# Editing a nanobody against a ferritin-like protein

The target is a ferritin-like domain-containing protein from Marinimicrobia bacterium.

Target sequence: MSNTNAPTVYTAADATGDYRDMLLRLMTRQLYAETATAEVFGRSIGVAPTWREKHLAAEFALEEAQHSQILCNLLTDLGEDPENLIANRPPAASFWSVDLDN

Starting nanobody, numbered sequentially along the chain: EVQLVESGGGLVQAGGSLRLSCAASGFSIRLSLLTWYRQAPGKEREWVAAILGASNIDYADSVKGRFTISRDNSKNTVYLQMNSLKPEDTAVYYCNVLRLSLYEPAGYYWGQGTQVTVSS

In silico complex, binder last:
């Protein structure tokens, strides 16, 4: 096919059925992991031993927070409340094994 | 230009294996949801496996334990290893990417599809 696959708007309103359920599961797990990782890097700024390491921790925290915001926007479009999801994030063991090597 | 190219389809006997590849160009797959779909004759297109990030994976019940999705970021490619194939797995298999971006709306992209035929 030609390049007729140009980006199209995706509101998650297009997601239905089993695909929507899968999308919610994966996006929610990723949100849990990304927000937790951002918090870890954020907390590490204060304890990092050199300014170079503090600067790197801040950069990584920002990157994870930006990923989290993308997921929040998508989850909102799917009809979820990302702030509520984050506030009720389950213990890390349920999502930490996902391996957030993004 | 975003492009997705599937390969690896073919004819195989029941119980056999195939490995599908989806090679992406024009963007990095690192921050994308990659989903394999299939469409059998006369049926709606259905998802079978999805991967987000390095190891956030899900499978449709009909393929759990038989199919494995994986990715190689250095080759910008996602794979679907299909084992213990059954005639009901016969379909055109499509790679789909939901591209995520902070600065642009999320976009869906589809490959051209690759035919998998499982004979009894």
């Amino acid at each position: 096919m030609s390049n007729t696959n140009a980006p199209t708007v995706y509101t998650a309103a297009d997601a239905t059925g089993d695909y929507r359920d899968m999308l919610l599961r994966l996006m929610t797990r990723q949100l849990y992991a990304e927000t937790a990782t951002a918090e870890v890097f954020g907390r590490s700024i204060g304890v990092a031993p050199t300014w170079r390491e503090k600067h790197l921790a801040a950069e990584f925290a920002l990157e994870e927070a930006q990923h989290s915001q993308i997921l929040c926007n998508l989850l909102t479009d799917l009809g979820e409340d990302p702030e509520n999801l984050i506030a009720n994030r389950p213990p890390a063991a349920s999502f930490w094994s996902v391996d957030l090597d993004n | 230009e975003v492009q997705l190219v599937e390969s690896g389809g073919g004819l195989v006997q029941a119980g056999g294996s195939l490995r599908l590849s989806c090679a992406a160009s024009g963007f990095s797959i690192r921050l994308s949801l990659l989903t394999w779909y299939r469409q059998a004759p006369g049926k709606e297109r259905e998802w079978v496996a999805a991967i987000l990030g390095a190891s956030n994976i899900d499978y449709a019940d009909s393929v759990k334990g038989r199919f494995t999705i994986s990715r190689d970021n250095s080759k910008n490619t996602v794979y679907l290893q299909m084992n213990s194939l059954k005639p009901e797995d016969t379909a055109v298999y499509y790679c789909n990417v939901l591209r995520l971006s902070l600065y642009e709306p999320a976009g869906y992209y589809w490959g051209q599809g690759t035919q998998v035929t499982v004979s009894s």

Every structure and binding outcome described here comes from computational prediction, not measurement.

## CDR1 and CDR2

Problem: Trial 1 makes p.Asp58Glu in the binder's CDR2. What happens?

Solution: The modelled interaction gets stronger, and the edit is kept. Like aspartate, glutamate rests against target Met22 and Leu26 and forms a salt bridge with Arg25, but here it also pairs with Arg29. The longer acid probably fits this basic helical patch better, although binder Ile57 loses its backbone hydrogen bond to Arg29.

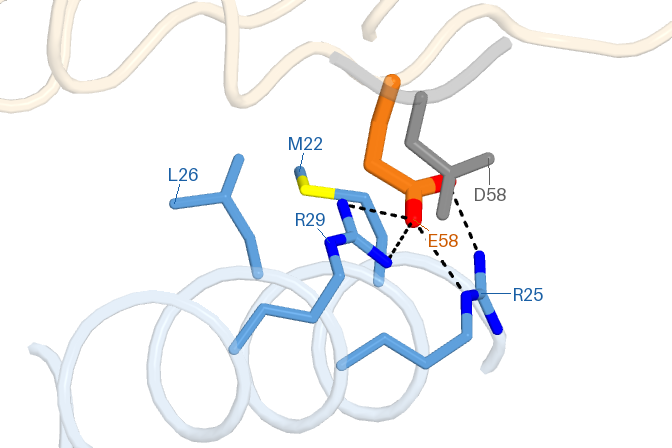
The p.Asp58Glu edit, with the old side chain gray, the new one orange, and target Met22, Arg25, Leu26 and Arg29 blue. In every panel, a dashed line is a polar contact in that particular model; a bond that most other predictions lack is treated as absent in the text.

Problem: How does p.Arg30Lys, in CDR1, compare with the best design so far in trial 2?

Solution: Predicted binding is about the same, so arginine stays. Lysine gives up the salt bridge with target Glu63, instead touching Asp101 and Asn102 and hydrogen-bonding to the Asn102 backbone. The exchange seems even.

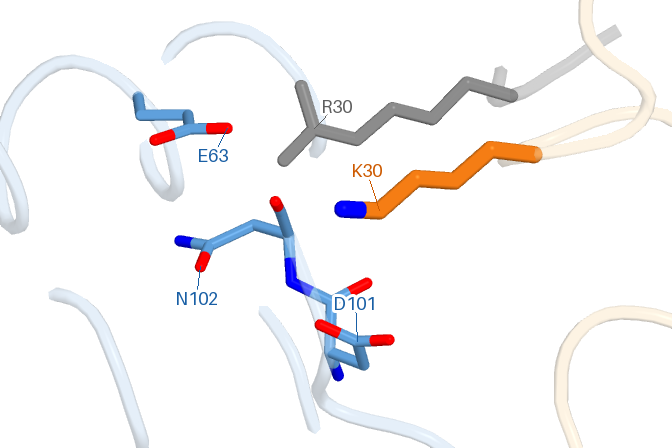
The p.Arg30Lys edit with target Glu63, Asp101 and Asn102.

Problem: Trial 3 combines p.Leu33Ile + p.Asn56His, in CDR1 and CDR2. What is the effect?

Solution: The predicted effect is strongly negative, with no reliable binding arrangement, and both edits are dropped. Binder Leu33 had covered target Leu26 and Met27, while Asn56 hydrogen-bonded to Arg29, Gln30 and the Leu26 backbone. Either the altered branching or the bulkier ring could be responsible.

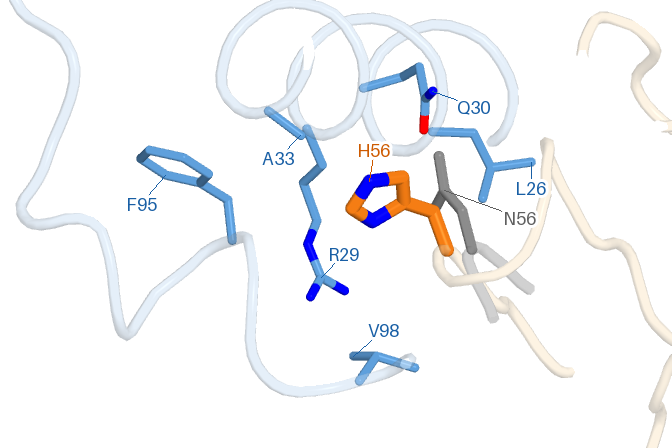
The p.Asn56His edit with target Leu26, Arg29, Gln30 and Val98.

Problem: What follows from p.Glu58Phe, in CDR2, in trial 4?

Solution: It is predicted to diminish binding sharply and is discarded. The model cannot place the binder with confidence. Phenylalanine might suit target Met22 and Leu26, but cannot replace glutamate's salt bridges with Arg25 and Arg29, a likely cause.

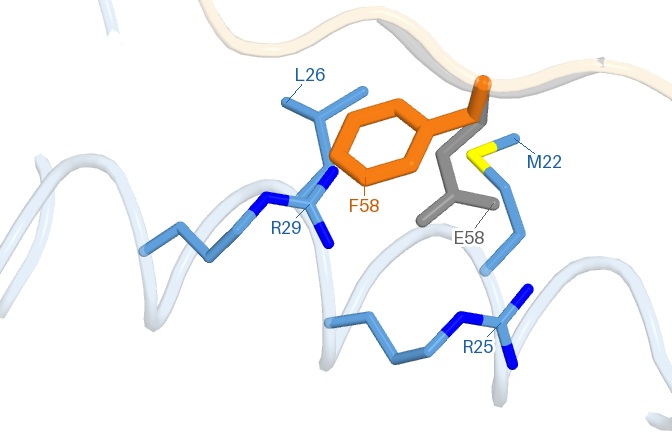
The p.Glu58Phe variant laid onto the earlier pose, with target Met22, Arg25, Leu26 and Arg29.

Problem: How does the binder respond to p.Leu33Asp, in CDR1, in trial 5?

Solution: The modelled interaction gets much weaker, with no dependable pose, so leucine stays. It lies against target Leu26 and Met27, hydrophobic residues that would probably give aspartate little in return for shedding its water.

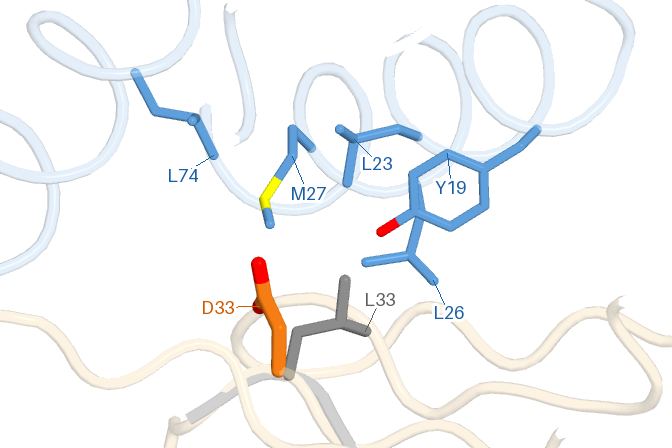
The p.Leu33Asp variant laid onto the earlier pose, with target Leu23, Leu26 and Met27.

Problem: Trial 6 introduces p.Ala54Tyr in CDR2. What does the larger side chain do?

Solution: The predicted effect is neutral, and alanine remains. Both residues touch target Asp99. Position 54 gains a backbone hydrogen bond to it, while binder Asn73 loses its bond to target Asp101. This loop contact appears to allow bulk without rewarding it.

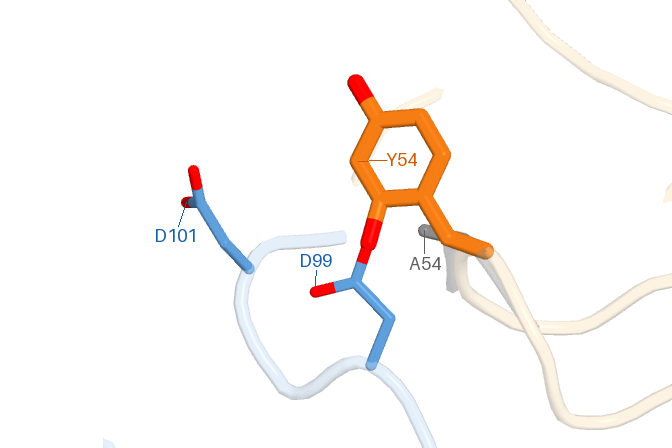
The p.Ala54Tyr edit with target Asp99 and Asp101.

Problem: What is the result of p.Leu52Lys, also in CDR2, in trial 7?

Solution: Predicted binding falls steeply, leaving no trustworthy complex, and the edit is rejected. Leucine nestles against target Leu26, Met27 and Gln30, where lysine would presumably bury a charge without a partner.

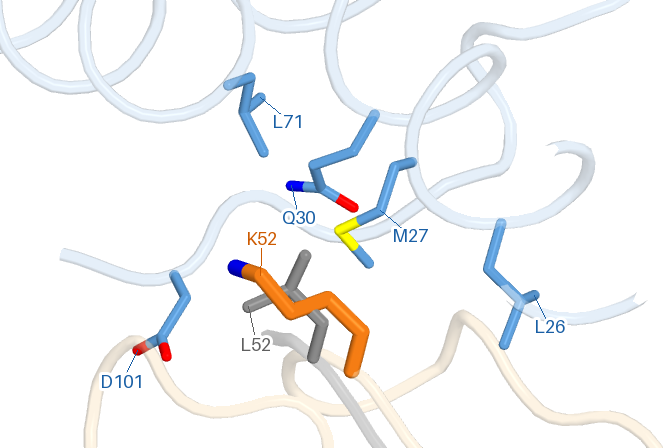
The p.Leu52Lys edit with target Leu26, Met27 and Gln30.

Problem: Trial 8 tries p.Leu52Phe at the same position. How does it fare?

Solution: The modelled interaction holds steady, and leucine is retained. Phenylalanine covers the same target residues. Binder Tyr37 gains contact with target Tyr19, while binder Leu33 loses Met27. Hydrophobic character seems to matter more here than exact shape.

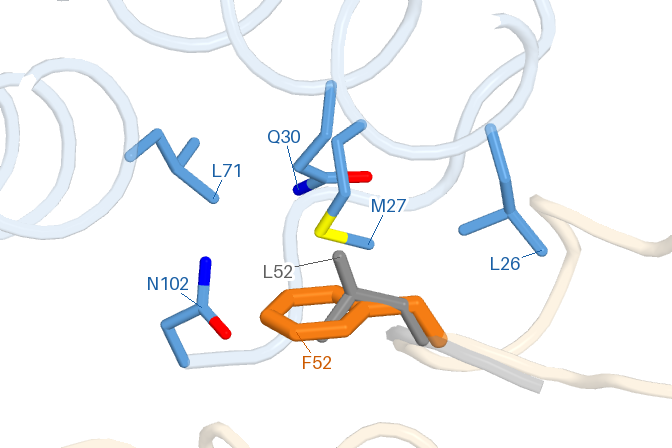
The p.Leu52Phe edit with target Leu26, Met27 and Gln30.

Problem: What does p.Asn56Leu, in CDR2, do in trial 9?

Solution: The predicted effect is heavily negative, so asparagine stays. Leucine still touches target Arg29 and Gln30, but loses the hydrogen bonds to them and to the Leu26 backbone, along with packing against Leu26 and Val98. Binder Ala54 and Ser55 also release target Asp99 and Ser97. The small polar amide probably anchors this loop.

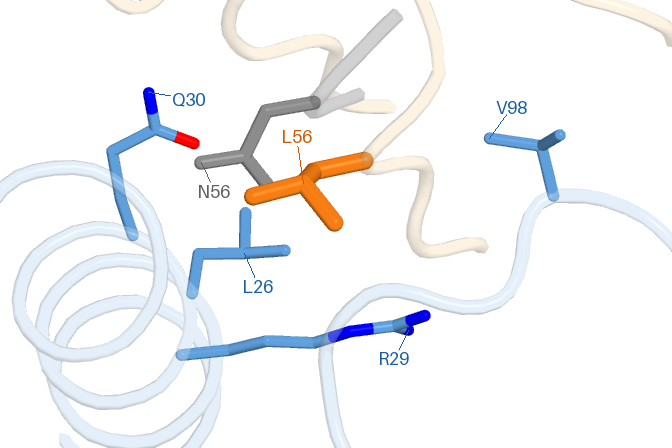
The p.Asn56Leu edit with target Leu26, Arg29, Gln30 and Val98.

## CDR3 and CDR2

Problem: Trial 10 pairs p.Leu98Phe + p.Leu100Ile in CDR3. What is the outcome?

Solution: The pair is predicted to diminish binding and is set aside. Binder Phe98 rests on target Met27, which leucine only grazed, and Ile100 keeps its predecessor's contacts with Ile70 and Leu74. However, binder Leu33 loses Met27, and Tyr108 loses packing against target Tyr19. Crowding is plausible, but neither edit can be singled out.

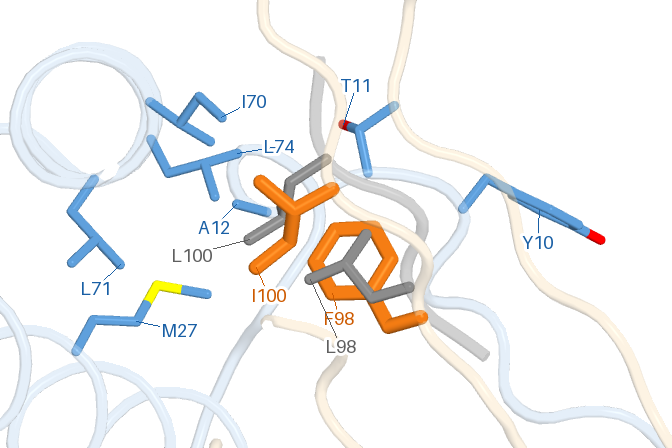
The p.Leu98Phe + p.Leu100Ile edits with target Met27, Ile70 and Leu74.

Problem: What comes of p.Ala54Glu + p.Tyr108Asp, in CDR2 and CDR3, in trial 11?

Solution: Predicted binding barely changes, and neither edit is adopted. The binder shifts, and Glu54 loses alanine's contact with target Asp99. Asp108 keeps target Tyr10 and gains a backbone hydrogen bond with Thr8, but gives up tyrosine's contacts with Thr11 and Tyr19. The contacts do not explain why these losses cost so little.

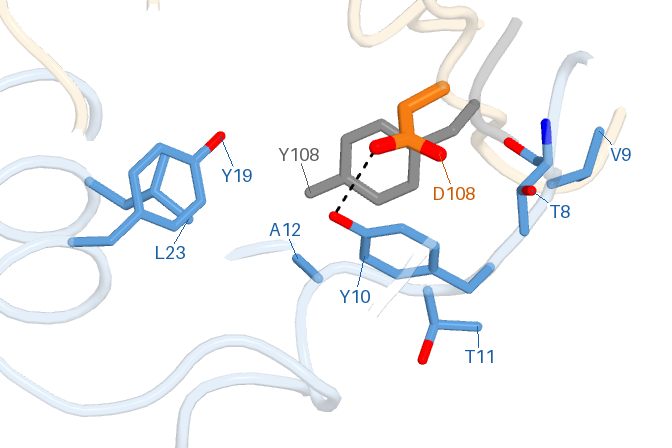
The p.Tyr108Asp edit with target Thr8, Tyr10, Thr11 and Tyr19.

Problem: Trial 12 makes p.Glu58Tyr in CDR2. How does it compare?

Solution: The modelled interaction becomes far weaker, with no convincing placement, and glutamate stays. Tyrosine can hydrogen-bond but, like phenylalanine, is bulky and uncharged. Target Arg25 and Arg29 appear to need an acidic partner.

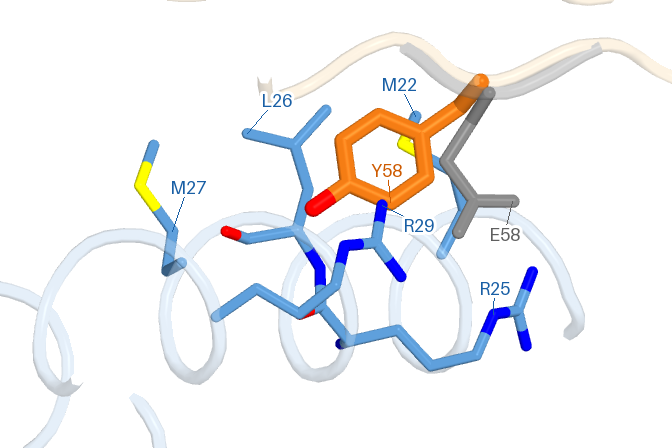
The p.Glu58Tyr variant laid onto the earlier pose, with target Met22, Arg25, Leu26 and Arg29.

Problem: What effect does p.Gly107Lys, in CDR3, have in trial 13?

Solution: It is predicted to boost binding and joins the best design so far. Glycine had no consistent contact, whereas lysine lies against target Pro7 and Val9. No salt bridge appears, so its hydrocarbon stem may be what helps. Binder Ile57 also regains its backbone bond to target Arg29, and binder Tyr108 trades packing against Tyr19 for Asp14.

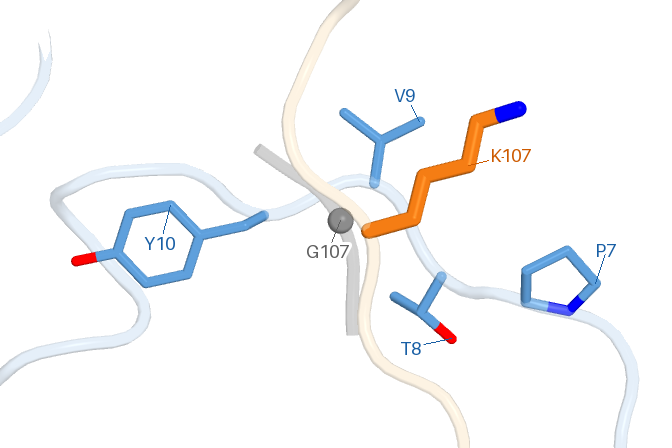
The p.Gly107Lys edit with target Pro7, Thr8, Val9 and Tyr10.

## Across the three CDRs

Problem: Trial 14 joins p.Leu31Phe + p.Ile57Thr, in CDR1 and CDR2. What happens?

Solution: The predicted effect is positive, and both edits are carried forward. Binder Leu31 touched only target His67, while phenylalanine also reaches Ile70 and Leu71 on that helix. Binder Thr57 keeps the backbone hydrogen bond to target Arg29. Broader hydrophobic contact is a plausible reason, but neither edit is tested alone.

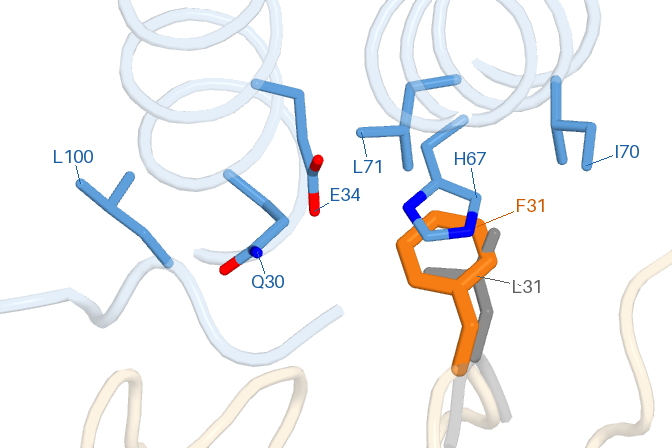
The p.Leu31Phe edit with target His67, Ile70 and Leu71.

Problem: How does p.Glu58Asp + p.Tyr108Asp, in CDR2 and CDR3, fare in trial 15?

Solution: The modelled interaction gets weaker, and both edits are dropped. Binder Asp58 keeps the salt bridges with target Arg25 and Arg29 but loses packing against Arg25 and Leu26, suggesting that glutamate offers surface as well as reach. Asp108 retains the backbone bond with target Thr8 but loses Tyr10, Asp14 and Tyr19. Trial 1 points to position 58, though either edit may contribute.

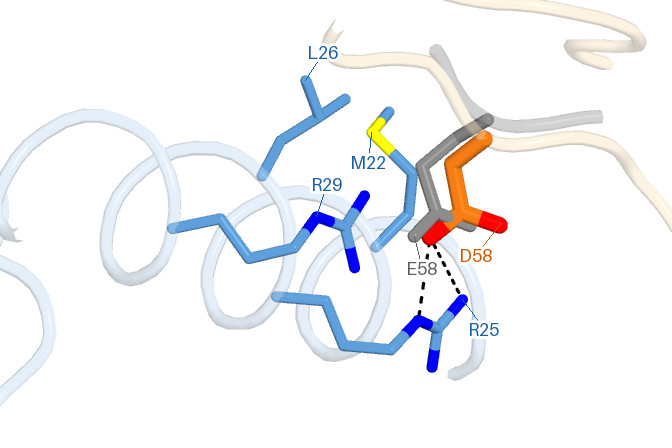
The p.Glu58Asp edit with target Met22, Arg25, Leu26 and Arg29.

Problem: Trial 16 applies p.Asn56Arg + p.Ala106Gly, in CDR2 and CDR3. What results?

Solution: Together they are predicted to diminish binding greatly, yielding no reliable pose, and neither is kept. Arginine replaces binder Asn56's compact hydrogen-bonding amide with a long positive side chain near target Arg29. Glycine may loosen the backbone where binder Ala106 bonds to and rests on target Tyr10. Their effects cannot be separated.

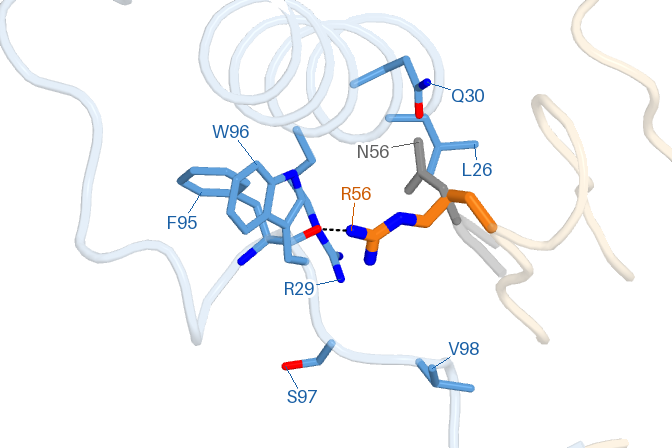
The p.Asn56Arg edit with target Leu26, Arg29, Gln30 and Val98.

Problem: What does p.Arg30Phe + p.Tyr108Phe, in CDR1 and CDR3, do in trial 17?

Solution: The predicted effect is negative, so neither edit stays. Binder Phe30 touches target His67 in place of arginine's contact with Asn102 and salt bridge with Glu63. Phe108 lies along target Val9, Tyr10 and Thr11 but lacks tyrosine's hydrogen bonds with Tyr19 and the Thr8 backbone. The binder shifts, perhaps because polar anchors are lost, though neither edit is isolated.

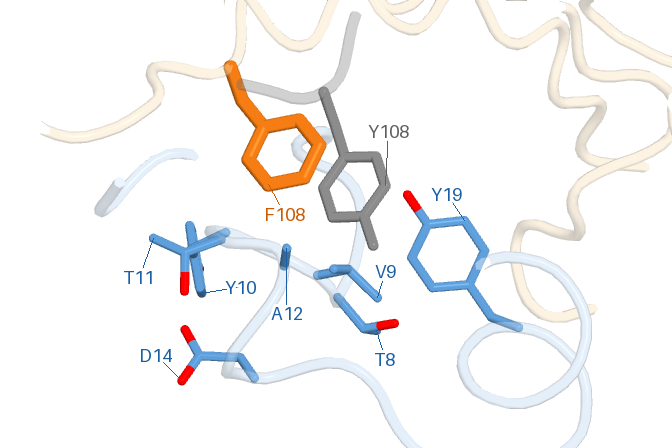
The p.Tyr108Phe edit with target Thr8, Val9, Tyr10, Thr11 and Tyr19.

Problem: What is the effect of p.Leu102Tyr, in CDR3, in trial 18?

Solution: The modelled interaction weakens, and leucine remains. Both side chains touch target Gln66, Gln69 and Ile70. Binder Tyr103 gains a hydrogen bond to Gln66, but binder Ala54 loses target Asp99 and Lys107 loses Val9. The local contacts do not explain the decline.

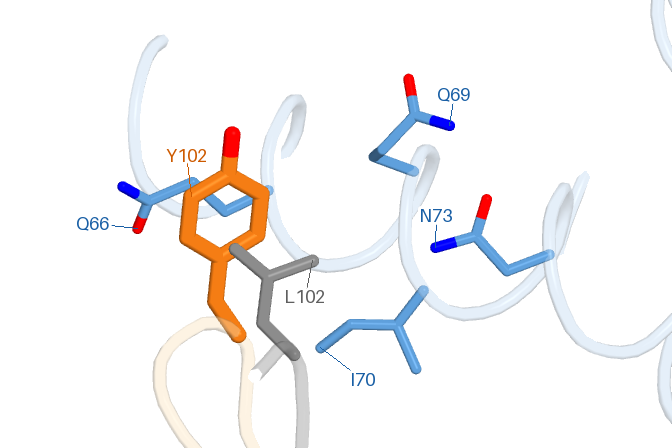
The p.Leu102Tyr edit with target Gln66, Gln69, Ile70 and Asn73.

## The whole interface

The best design overall comes from trial 14 and carries p.Leu31Phe + p.Ile57Thr + p.Asp58Glu + p.Gly107Lys. Its predicted binding is much stronger than the starting design's, and its interface is modelled with confidence.

Final sequence: EVQLVESGGGLVQAGGSLRLSCAASGFSIRFSLLTWYRQAPGKEREWVAAILGASNTEYADSVKGRFTISRDNSKNTVYLQMNSLKPEDTAVYYCNVLRLSLYEPAKYYWGQGTQVTVSS

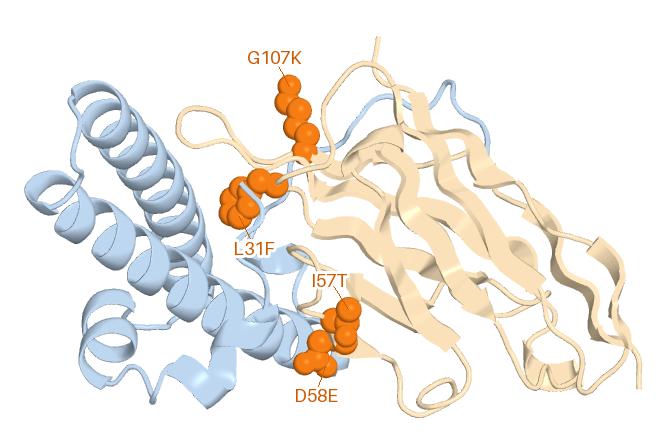
The whole final complex, with the target pale blue, the binder pale orange, and side chains that differ from the start as orange spheres.

Against the target helix spanning Met22 to Gln30, the predictions favor hydrophobic side chains at binder positions 33 and 52, asparagine at 56 for hydrogen bonding, and an acid at 58, preferably glutamate, facing Arg25 and Arg29. Against the helix bearing His67 and Ile70, they favor binder Phe31 (tested only with Thr57) and leucines at 100 and 102. Along the target's N-terminal loop, they favor a side chain such as lysine at binder position 107, with Ala106 and Tyr108 supplying backbone hydrogen bonds. Binder position 54 seems permissive, and 30 accepts either arginine or lysine.

The predictions argue against aspartate at binder position 33, lysine at 52, aromatic rings at 58 and tyrosine at 102. Every design that replaces binder Asn56 is also predicted to bind far more weakly.